Target, the YdhG-like domain-containing protein from Chitinophagaceae: MEYKVSSYIESLPEVESALAAELRSLICTAMPQVQEKFSFKIPFYHYHGMFCYINYLRKTGGIEVCFCRGKDLLLAYPQLQQNGRNMVAGISLFEMKDIQRKSVSEVLHAAAAWQVEAWQQKRSFLRNKHS
Starting antibody Fv, heavy chain then light chain, each numbered sequentially along its own sequence: VH: DVQLQESGPSLVKPSQTLSLTCSVTGDSITYYIWSWIRKFPGNRLEYMGYVNSNGNKYYNPSLKSRISITRDTSKNQYYLDLNSVTTEDTATYYCANIFAGYWGQGTLVTVSA VL: DIVLTQSPATLSVTPGNSVSLSCRASQSVSNLLHWYQQKSHESPRLLIKYASIRESGIPSRFSGSGSGTDFTLSINSVETEDFGMYFCQQFFLGHITFGGGTKLEIK

In silico complex, binder last:
């Protein structure tokens, strides 16, 4: 368990702390091999490269779980929002019920499956380019 | 607790439009992805399509020219319209959010002359 | 277009015996596969999500395994309440399809 991530989550307002803790649990359970880091002052997750992060929405309140390849999932999971970002898309959560309402677990598992597929395609491309 | 109930005619004539309503209680329809699924007499399930939280739609390609899924957020309802039906469209129709595990009870629609 | 092929189409079993139901995908769906039970005159009931995770309230005699293209639903010591239809469903990148089903019936 990454101490800096635990400390960050505990520092959030009550609702946001609970949301972030639940997201952390979902991420780590869905991908037991995920690498949890504390980067850019937020919890950051690596799984075959940069995968997702948990962000506190200071202006509106709430928590956003952001997927680094979220653009590739937009057609399948319209709850993902780019909000001007190129590849990143996230799901904004304002209360615990939103995790079920926005199917966060389904998006998380789908993003993880796509991350592996995208990583394998990149490895295939680089291998063929060097041959 | 979210609940779904299908309503509409149980008998539709060939070449007509099959129109069904799903009424949602317990939460706002705007929070979820809402699907239509049908079960044929031989117990085969077919995913027909969805309308999402922002109003965007997906239709099964086998139905794309005939299907429309719409919603009315003020009534907390979403709808299925299936055009130009034949007897092969006889099925039990379900409204659902399959990710959250919410299913209606299903409504049998018979297409018969 | 991802086709899910379930086998056998019908499985006759004496209560107390164990069974395995097969679902094969035409291409990899990773672990993005769910199992449903549907009894007569009832709506489908989610049993197993993500190939292997039992839904809350589902008896421990149900288990799922597999990844990629080959998936199995196992029922240890079948009970009379378990008879009915079983469907697999995949959602790889949001393209939802169902298998043709396996009917579990009393021998």
């Amino acid at each position: 368990m990454e101490y800096k991530v635990s400390s960050y989550i505990e520092s959030l307002p009550e609702v946001e702390s609970a949301l972030a803790a639940e997201l952390r649990s979902l991420i780590c359970t869905a991908m037991p091999q995920v690498q949890e880091k504390f980067s850019f002052k937020i919890p950051f997750y690596h799984y075959h490269g940069m995968f997702c992060y948990i962000n506190y929405l200071r202006k509106t309140g709430g928590i956003e779980v952001c997927f680094c390849r979220g653009k590739d999932l937009l057609l399948a999971y319209p709850q993902l929002q780019q909000n001007g970002r190129n590849m990143v898309a996230g799901i904004s959560l304002f209360e615990m019920k939103d995790i079920q309402r926005k199917s966060v677990s389904e998006v998380l598992h789908a993003a993880a499956a796509w991350q592996v597929e995208a990583w394998q395609q990149k490895r295939s491309f680089l291998r063929n380019k060097h041959s | 607790d979210v609940q779904l109930q299908e309503s509409g005619p149980s008998l539709v004539k060939p070449s007509q439009t099959l129109s069904l309503t799903c009424s949602v209680t317990g939460d706002s329809i705007t929070y979820y992805i809402w699907s239509w699924i049908r079960k044929f007499p031989g117990n085969r399930l077919e995913y027909m399509g969805y309308v999402n939280s922002n109003g965007n739609k997906y239709y099964n390609p086998s139905l794309k020219s005939r299907i429309s899924i719409t919603r009315d957020t003020s009534k907390n309802q979403y709808y299925l319209d299936l055009n130009s039906v034949t007897t092969e469209d006889t099925a039990t129709y379900y409204c659902a959010n399959i990710f959250a595990g919410y299913w209606g009870q299903g409504t049998l629609v018979t297409v018969s002359a | 277009d991802i086709v899910l092929t379930q086998s056998p189409a019908t499985l006759s079993v004496t209560p107390g015996n164990s069974v395995s139901l097969s679902c094969r995908a035409s291409q990899s769906v990773s672990n993005l596969l769910h199992w449903y039970q549907q009894k007569s005159h009832e709506s489908p009931r989610l049993l197993i999500k993500y190939a292997s995770i039992r839904e809350s309230g589902i008896p421990s005699r149900f288990s799922g395994s597999g990844s990629g293209t080959d998936f199995t639903l196992s029922i240890n010591s079948v009970e009379t309440e378990d008879f009915g239809m079983y469907f697999c469903q995949q959602f790889f990148l949001g393209h939802i399809t169902f298998g043709g089903g396996t009917k579990l019936e009393i021998k």

Every structure and every verdict on binding here comes out of computation; nothing has been measured at the bench.

What happens if CDR-H1 of the starting design takes the heavy-chain substitution Y32Q?

Prediction: the variant is predicted to strongly destabilize the complex, so the starting design remains the incumbent. Heavy-chain Y32 lays its ring on the target's R101. With glutamine, the modelled pose is too uncertain to read contacts from. The likely reason is the lost aromatic surface, which glutamine cannot replace against arginine.

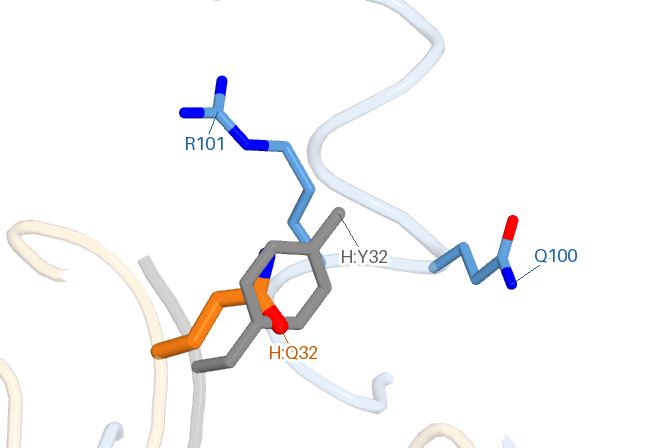
Heavy-chain Y32Q beside the target's Q100 and R101, with the old side chain in gray, the new one in orange and target residues in blue. Each close-up shows one of several predicted models, with close polar atoms joined by dashes; a bond that most other predictions lack is treated as absent in the text.

Now pair two heavy-chain substitutions, D27G in CDR-H1 and F99Y in CDR-H3. How does the complex respond?

Prediction: a large loss again; this pair is predicted to strongly destabilize the complex, and the incumbent stands. In the incumbent, heavy-chain D27 forms a salt bridge with the target's R101, while heavy-chain F99 packs against E106. The variant has no reliable pose. Glycine has no charge to offer R101, which may account for the damage, but the pair does not separate the two effects.

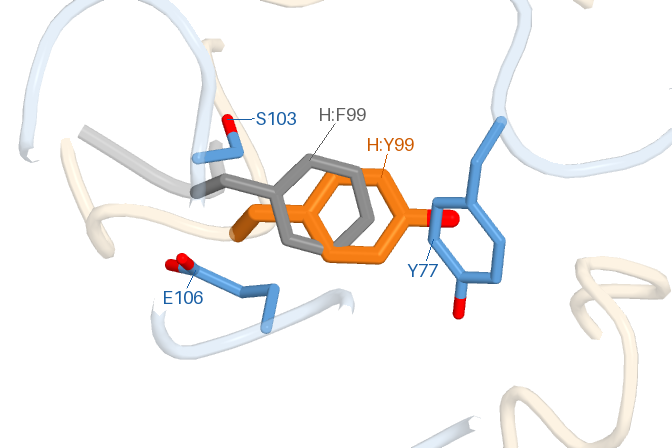
Heavy-chain F99Y near the target's Y77, S103 and E106.

Turn to CDR-L3. What do the light-chain substitutions L93G and G94N do together?

Prediction: they are predicted to strongly destabilize the complex, and neither is kept. Light-chain L93 packs on the target's W114, while G94 only grazes A76 and Y77. No dependable pose shows what replaces these contacts. One inference is that asparagine is too large for the space at position 94, though the paired glycine may also contribute.

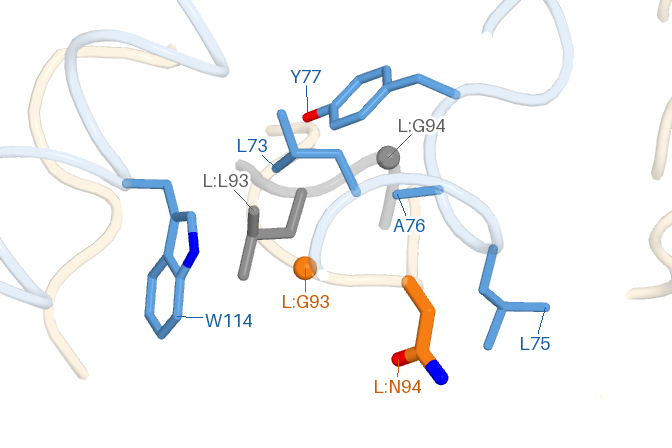
Light-chain L93G and G94N, with the target's L73, L75, A76, Y77 and W114.

Does the heavy-chain substitution G26N, at the edge of CDR-H1, change anything?

Prediction: hardly; the variant is predicted to leave stability about where it was, and the incumbent is retained. Neither glycine nor asparagine holds a steady contact with the target, which fits the flat result. A new hydrogen bond between light-chain H34 and the target's E106 brings no visible benefit.

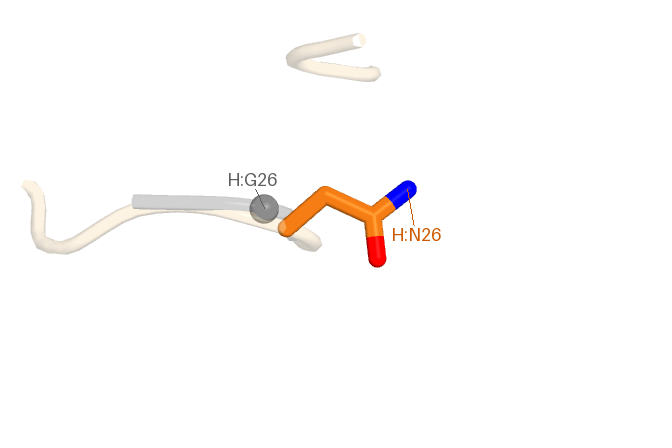
Heavy-chain G26N, with no target residue close enough to be drawn.

Suppose heavy-chain Y32A in CDR-H1 is combined with light-chain Y50D in CDR-L2. What follows?

Prediction: the complex is predicted to be strongly destabilized, and the incumbent holds its place. Heavy-chain Y32 loses its ring over the target's R101. Light-chain Y50 starts out hydrogen-bonded to both the backbone and side chain of E106, and packs on E106 and H109. The variant's own pose is not trustworthy. Aspartate would probably set one negative charge near another at E106, but either substitution could be responsible.

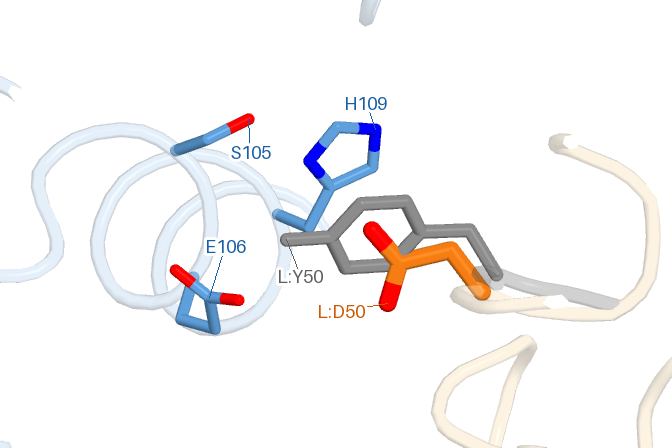
Light-chain Y50D laid onto the earlier design's pose, near the target's S105, E106 and H109.

What if the heavy chain takes I33V in CDR-H1 and A100N in CDR-H3?

Prediction: this variant is predicted to stabilize the complex and becomes the new incumbent, carrying both substitutions. Heavy-chain V33 still packs on the target's P78, as isoleucine did. At position 100, alanine merely brushes Q100, whereas asparagine hydrogen-bonds to the Q100 backbone and to S103. Those polar contacts are a plausible source of the gain, even though light-chain Y50 gives up its bond to the E106 side chain. The pair leaves the credit unassigned.

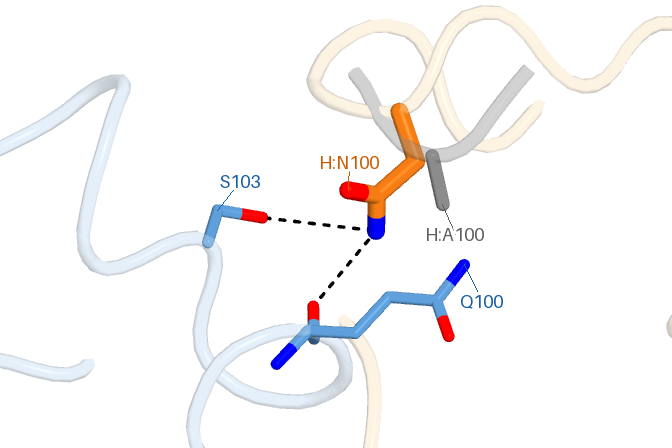
Heavy-chain A100N beside the target's Q100 and S103.

Next come two more heavy-chain substitutions, Y32T in CDR-H1 and N100Y in CDR-H3. Where do they lead?

Prediction: to a variant predicted to strongly destabilize the complex, so the incumbent keeps Y32 and N100. The starting contacts are the Y32 ring on the target's R101 and the N100 hydrogen bonds to Q100 and S103; the new pose is too uncertain to show their fate. Threonine, like glutamine and alanine before it, has no aromatic ring for R101, a likely part of the problem. The share due to N100Y is unknown.

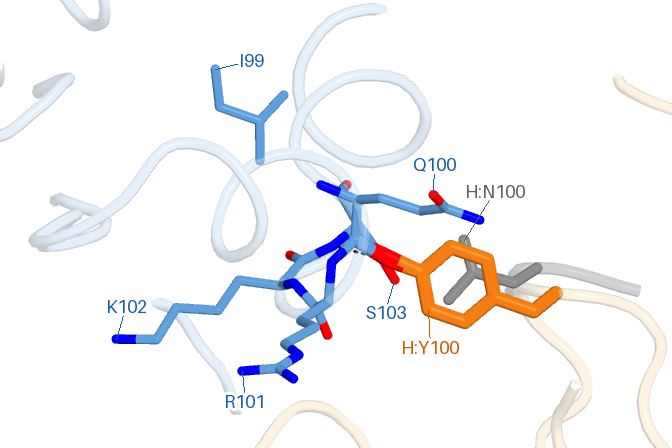
Heavy-chain N100Y among the target's I99, Q100, R101, K102 and S103.

How does CDR-L1 fare with the light-chain substitutions S30I and L32V?

Prediction: the pair is predicted to destabilize the complex, and the incumbent is unchanged. Light-chain I30 packs on the target's A113 and E117, a little more than serine did. Meanwhile V32 gives up the leucine's packing on H109, A110 and A113, keeping only marginal contact with Y77 and A110. Valine's smaller side chain probably fills this helical surface less well, and a new contact between light-chain F92 and W114 does not make up the difference.

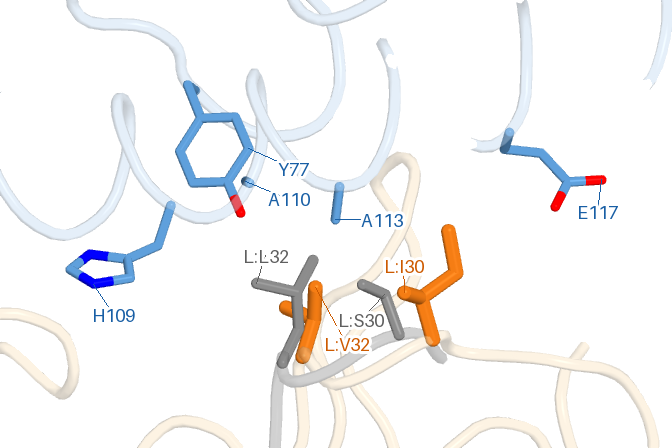
Light-chain S30I and L32V near the target's Y77, H109, A110, A113 and E117.

A single light-chain substitution in CDR-L3 comes next: what does F91S do?

Prediction: it is predicted to strongly stabilize the complex, and F91S joins the incumbent. The backbone of light-chain residue 91 keeps its hydrogen bond to the target's Y77, and the serine side chain adds another. The phenylalanine's packing on E106 disappears, but light-chain K49 now forms a salt bridge there. Heavy-chain Y58 also packs on L75, and light-chain F92 on W114. Lost are heavy-chain F99's packing on E106 and light-chain Y50's bond to its backbone. A small polar residue probably suits this polar, charged patch better than a greasy ring.

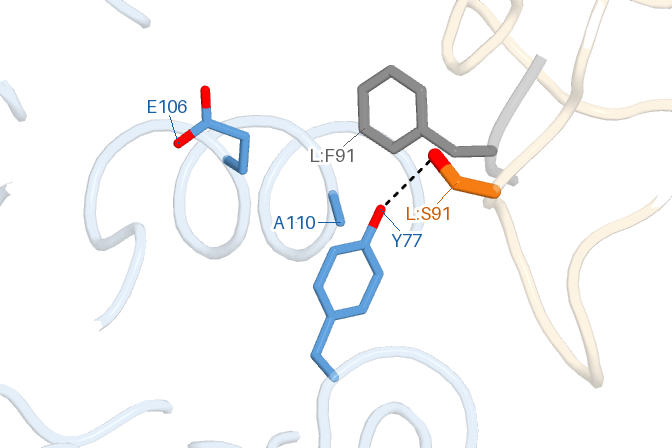
Light-chain F91S near the target's Y77, E106 and A110.

Can CDR-L3 accept the light-chain substitutions L93S and G94F together?

Prediction: the pair is predicted to strongly destabilize the complex and is dropped. Light-chain S93 loses the leucine's contact with the target's W114, while F94 packs on A76. The whole pose shifts: heavy-chain V33 and Y50 leave P78, and N52 loses its bond to the P78 backbone. New contacts from heavy-chain Y32 and N54 do not compensate. The bulk of phenylalanine may force the shift, but the pair cannot prove it.

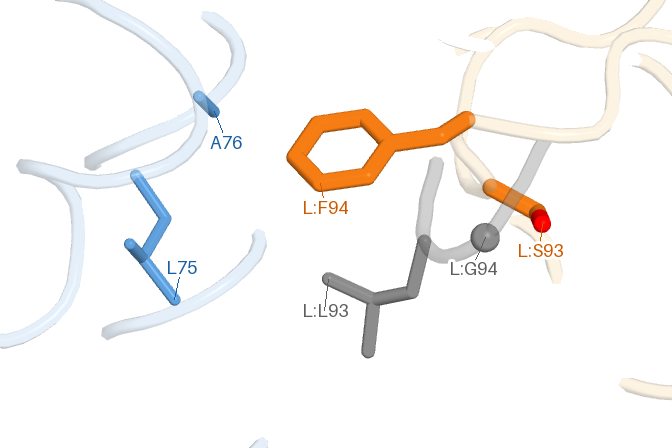
Light-chain L93S and G94F beside the target's L75 and A76, with the old binder laid onto the new pose.

What comes of heavy-chain F99Y in CDR-H3 alongside light-chain S30V in CDR-L1?

Prediction: together they are predicted to stabilize the complex, and both enter the incumbent. Heavy-chain Y99 hydrogen-bonds to the backbone of the target's A76 and packs on A76, Y77 and S103. Light-chain V30 packs on A113, where serine had only slight contact, although light-chain S28 loses its bond to E117. The tyrosine hydroxyl, absent from phenylalanine, plausibly helps; the pair does not isolate it.

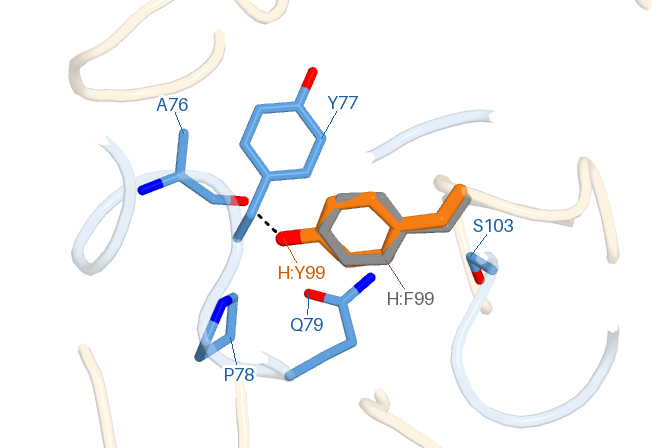
Heavy-chain F99Y among the target's A76, Y77, P78, Q79 and S103.

And the modest light-chain substitution G94A, in CDR-L3?

Prediction: it is predicted neither to stabilize nor to destabilize the complex appreciably, so the incumbent keeps glycine. Both residues sit close to the target's A76 without a firm contact. Alanine is probably small enough to fit while adding too little to matter.

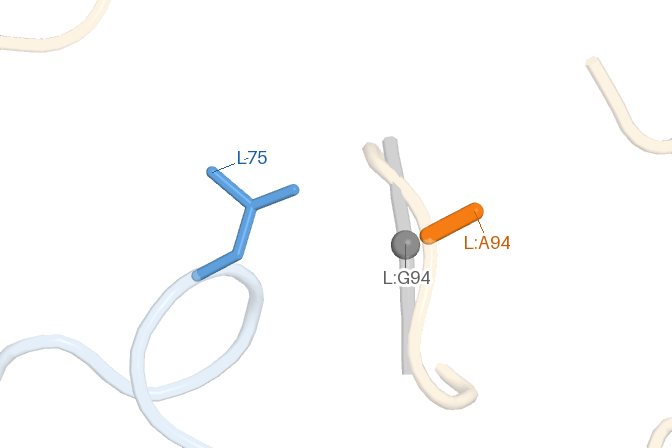
Light-chain G94A near the target's L75.

What if two heavy-chain tyrosines change, Y50F in CDR-H2 and Y102Q in CDR-H3?

Prediction: the variant is predicted to destabilize the complex, and both tyrosines stay. Heavy-chain Y50 bonds to the backbone of the target's L75 and packs on P78; Y102 bonds to Q100. Their replacements hold no steady contact. The pose shifts, costing heavy-chain V33, N52 and Y58 their contacts with P78 and L75, while D27 finds a salt bridge with K97. Phenylalanine's missing hydroxyl is one likely cause, with Y102Q still a suspect.

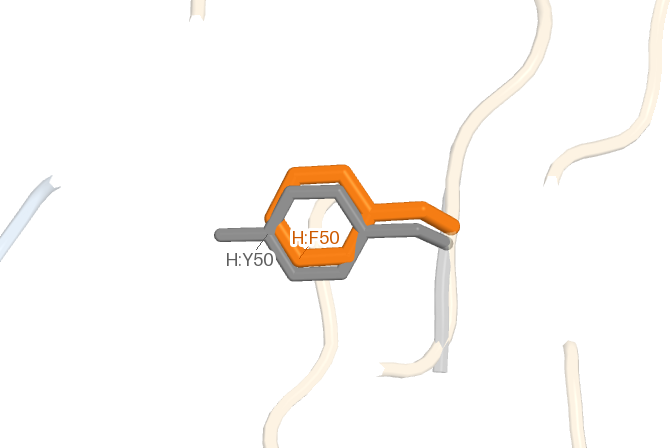
Heavy-chain Y50F with the old binder laid onto the new pose, and no target residue close enough to be drawn.

How much do heavy-chain N52D in CDR-H2 and light-chain L93S in CDR-L3 matter as a pair?

Prediction: little, since stability is predicted to stay about level; the incumbent is not replaced. Heavy-chain D52 still packs on the target's P78 but loses the bond to its backbone, and light-chain S93 gives up W114. The backbone of light-chain F92 gains a hydrogen bond to W114, which may offset some of this. The contacts alone do not fully explain the balance.

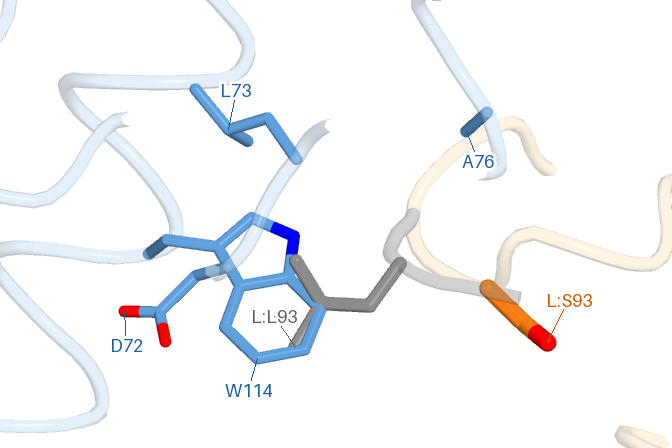
Light-chain L93S near the target's D72, L73, A76 and W114.

Light-chain I53, in CDR-L2, has no steady contact with the target. What does I53E do?

Prediction: it is predicted to destabilize the complex, and isoleucine remains in the incumbent. Glutamate does reach the target, packing on T29 and hydrogen-bonding to H109. Yet the pose shifts, and heavy-chain V33 and Y50 lose their contacts with P78 and L75. The new contacts probably cost more than they return.

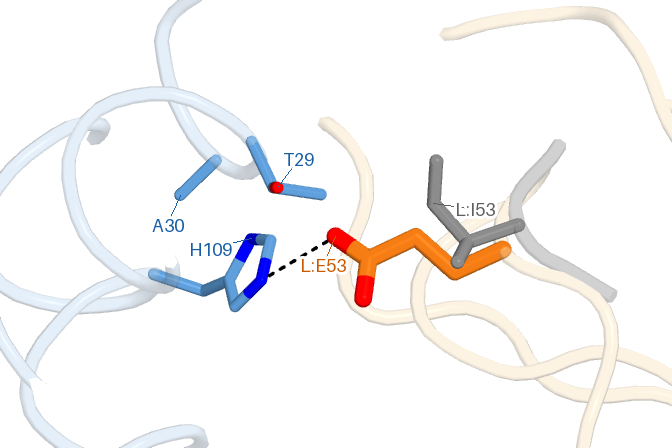
Light-chain I53E near the target's T29, A30 and H109, with the old binder laid onto the new pose.

What is the effect of heavy-chain Y102I in CDR-H3 with light-chain G94R in CDR-L3?

Prediction: the pair is predicted to strongly destabilize the complex, and the incumbent survives intact. Heavy-chain I102 loses the bond to the target's Q100, while light-chain R94 only skims L75. The pose moves, and heavy-chain V33 and Y50 again lose P78 and L75. Isoleucine has no polar group to restore the Q100 bond, a likely factor, though arginine's bulk may matter too.

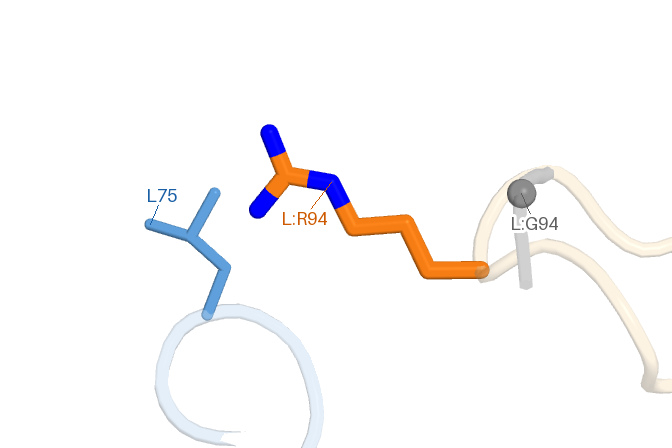
Light-chain G94R near the target's L75, with the old binder laid onto the new pose.

The overall best is therefore the incumbent with heavy-chain I33V, F99Y and A100N and light-chain S30V and F91S, predicted to be far more stable in complex than the starting design.

Final design, heavy chain then light chain: VH: DVQLQESGPSLVKPSQTLSLTCSVTGDSITYYVWSWIRKFPGNRLEYMGYVNSNGNKYYNPSLKSRISITRDTSKNQYYLDLNSVTTEDTATYYCANIYNGYWGQGTLVTVSA VL: DIVLTQSPATLSVTPGNSVSLSCRASQSVVNLLHWYQQKSHESPRLLIKYASIRESGIPSRFSGSGSGTDFTLSINSVETEDFGMYFCQQSFLGHITFGGGTKLEIK

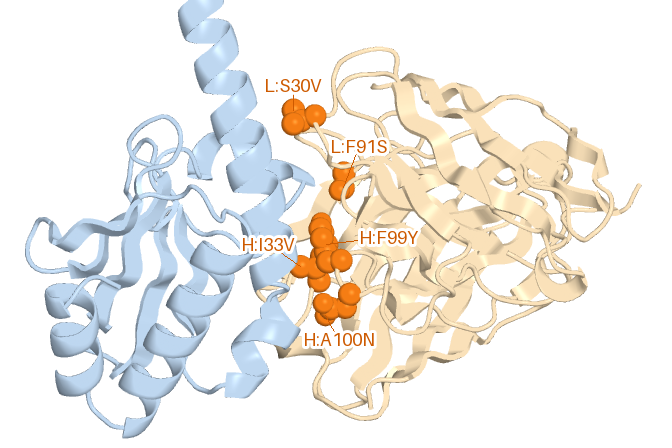
The whole final complex, with the target in pale blue, the binder in pale orange and the side chains that differ from the start as orange spheres.

So what does this target want from a binder? Around its R101, the predictions favor an aromatic residue at heavy-chain 32: glutamine alone fails badly, as do the pairs containing alanine or threonine. An acidic D27 beside it looks useful, though its loss is tested only in a pair. Along L75 to P78, they favor a compact hydrophobic residue at heavy-chain 33 and tyrosine at 50. In CDR-H3, they favor side chains that can hydrogen-bond: Y99 toward A76, N100 toward Q100 and S103, and Y102 toward Q100, all judged from pairs.

On the light chain, the clearest lesson is a small polar serine at 91, next to Y77. Leucine at 32 and valine at 30 suit the helical surface around A113, with some doubt because both were tested in pairs. Near E106, K49 and Y50 fit, and an added negative charge at 50 looks risky. Position 94 is best kept small: alanine is tolerated, while every pair with a larger residue there fares much worse. Glutamate at 53 is best avoided, despite the contacts it gains.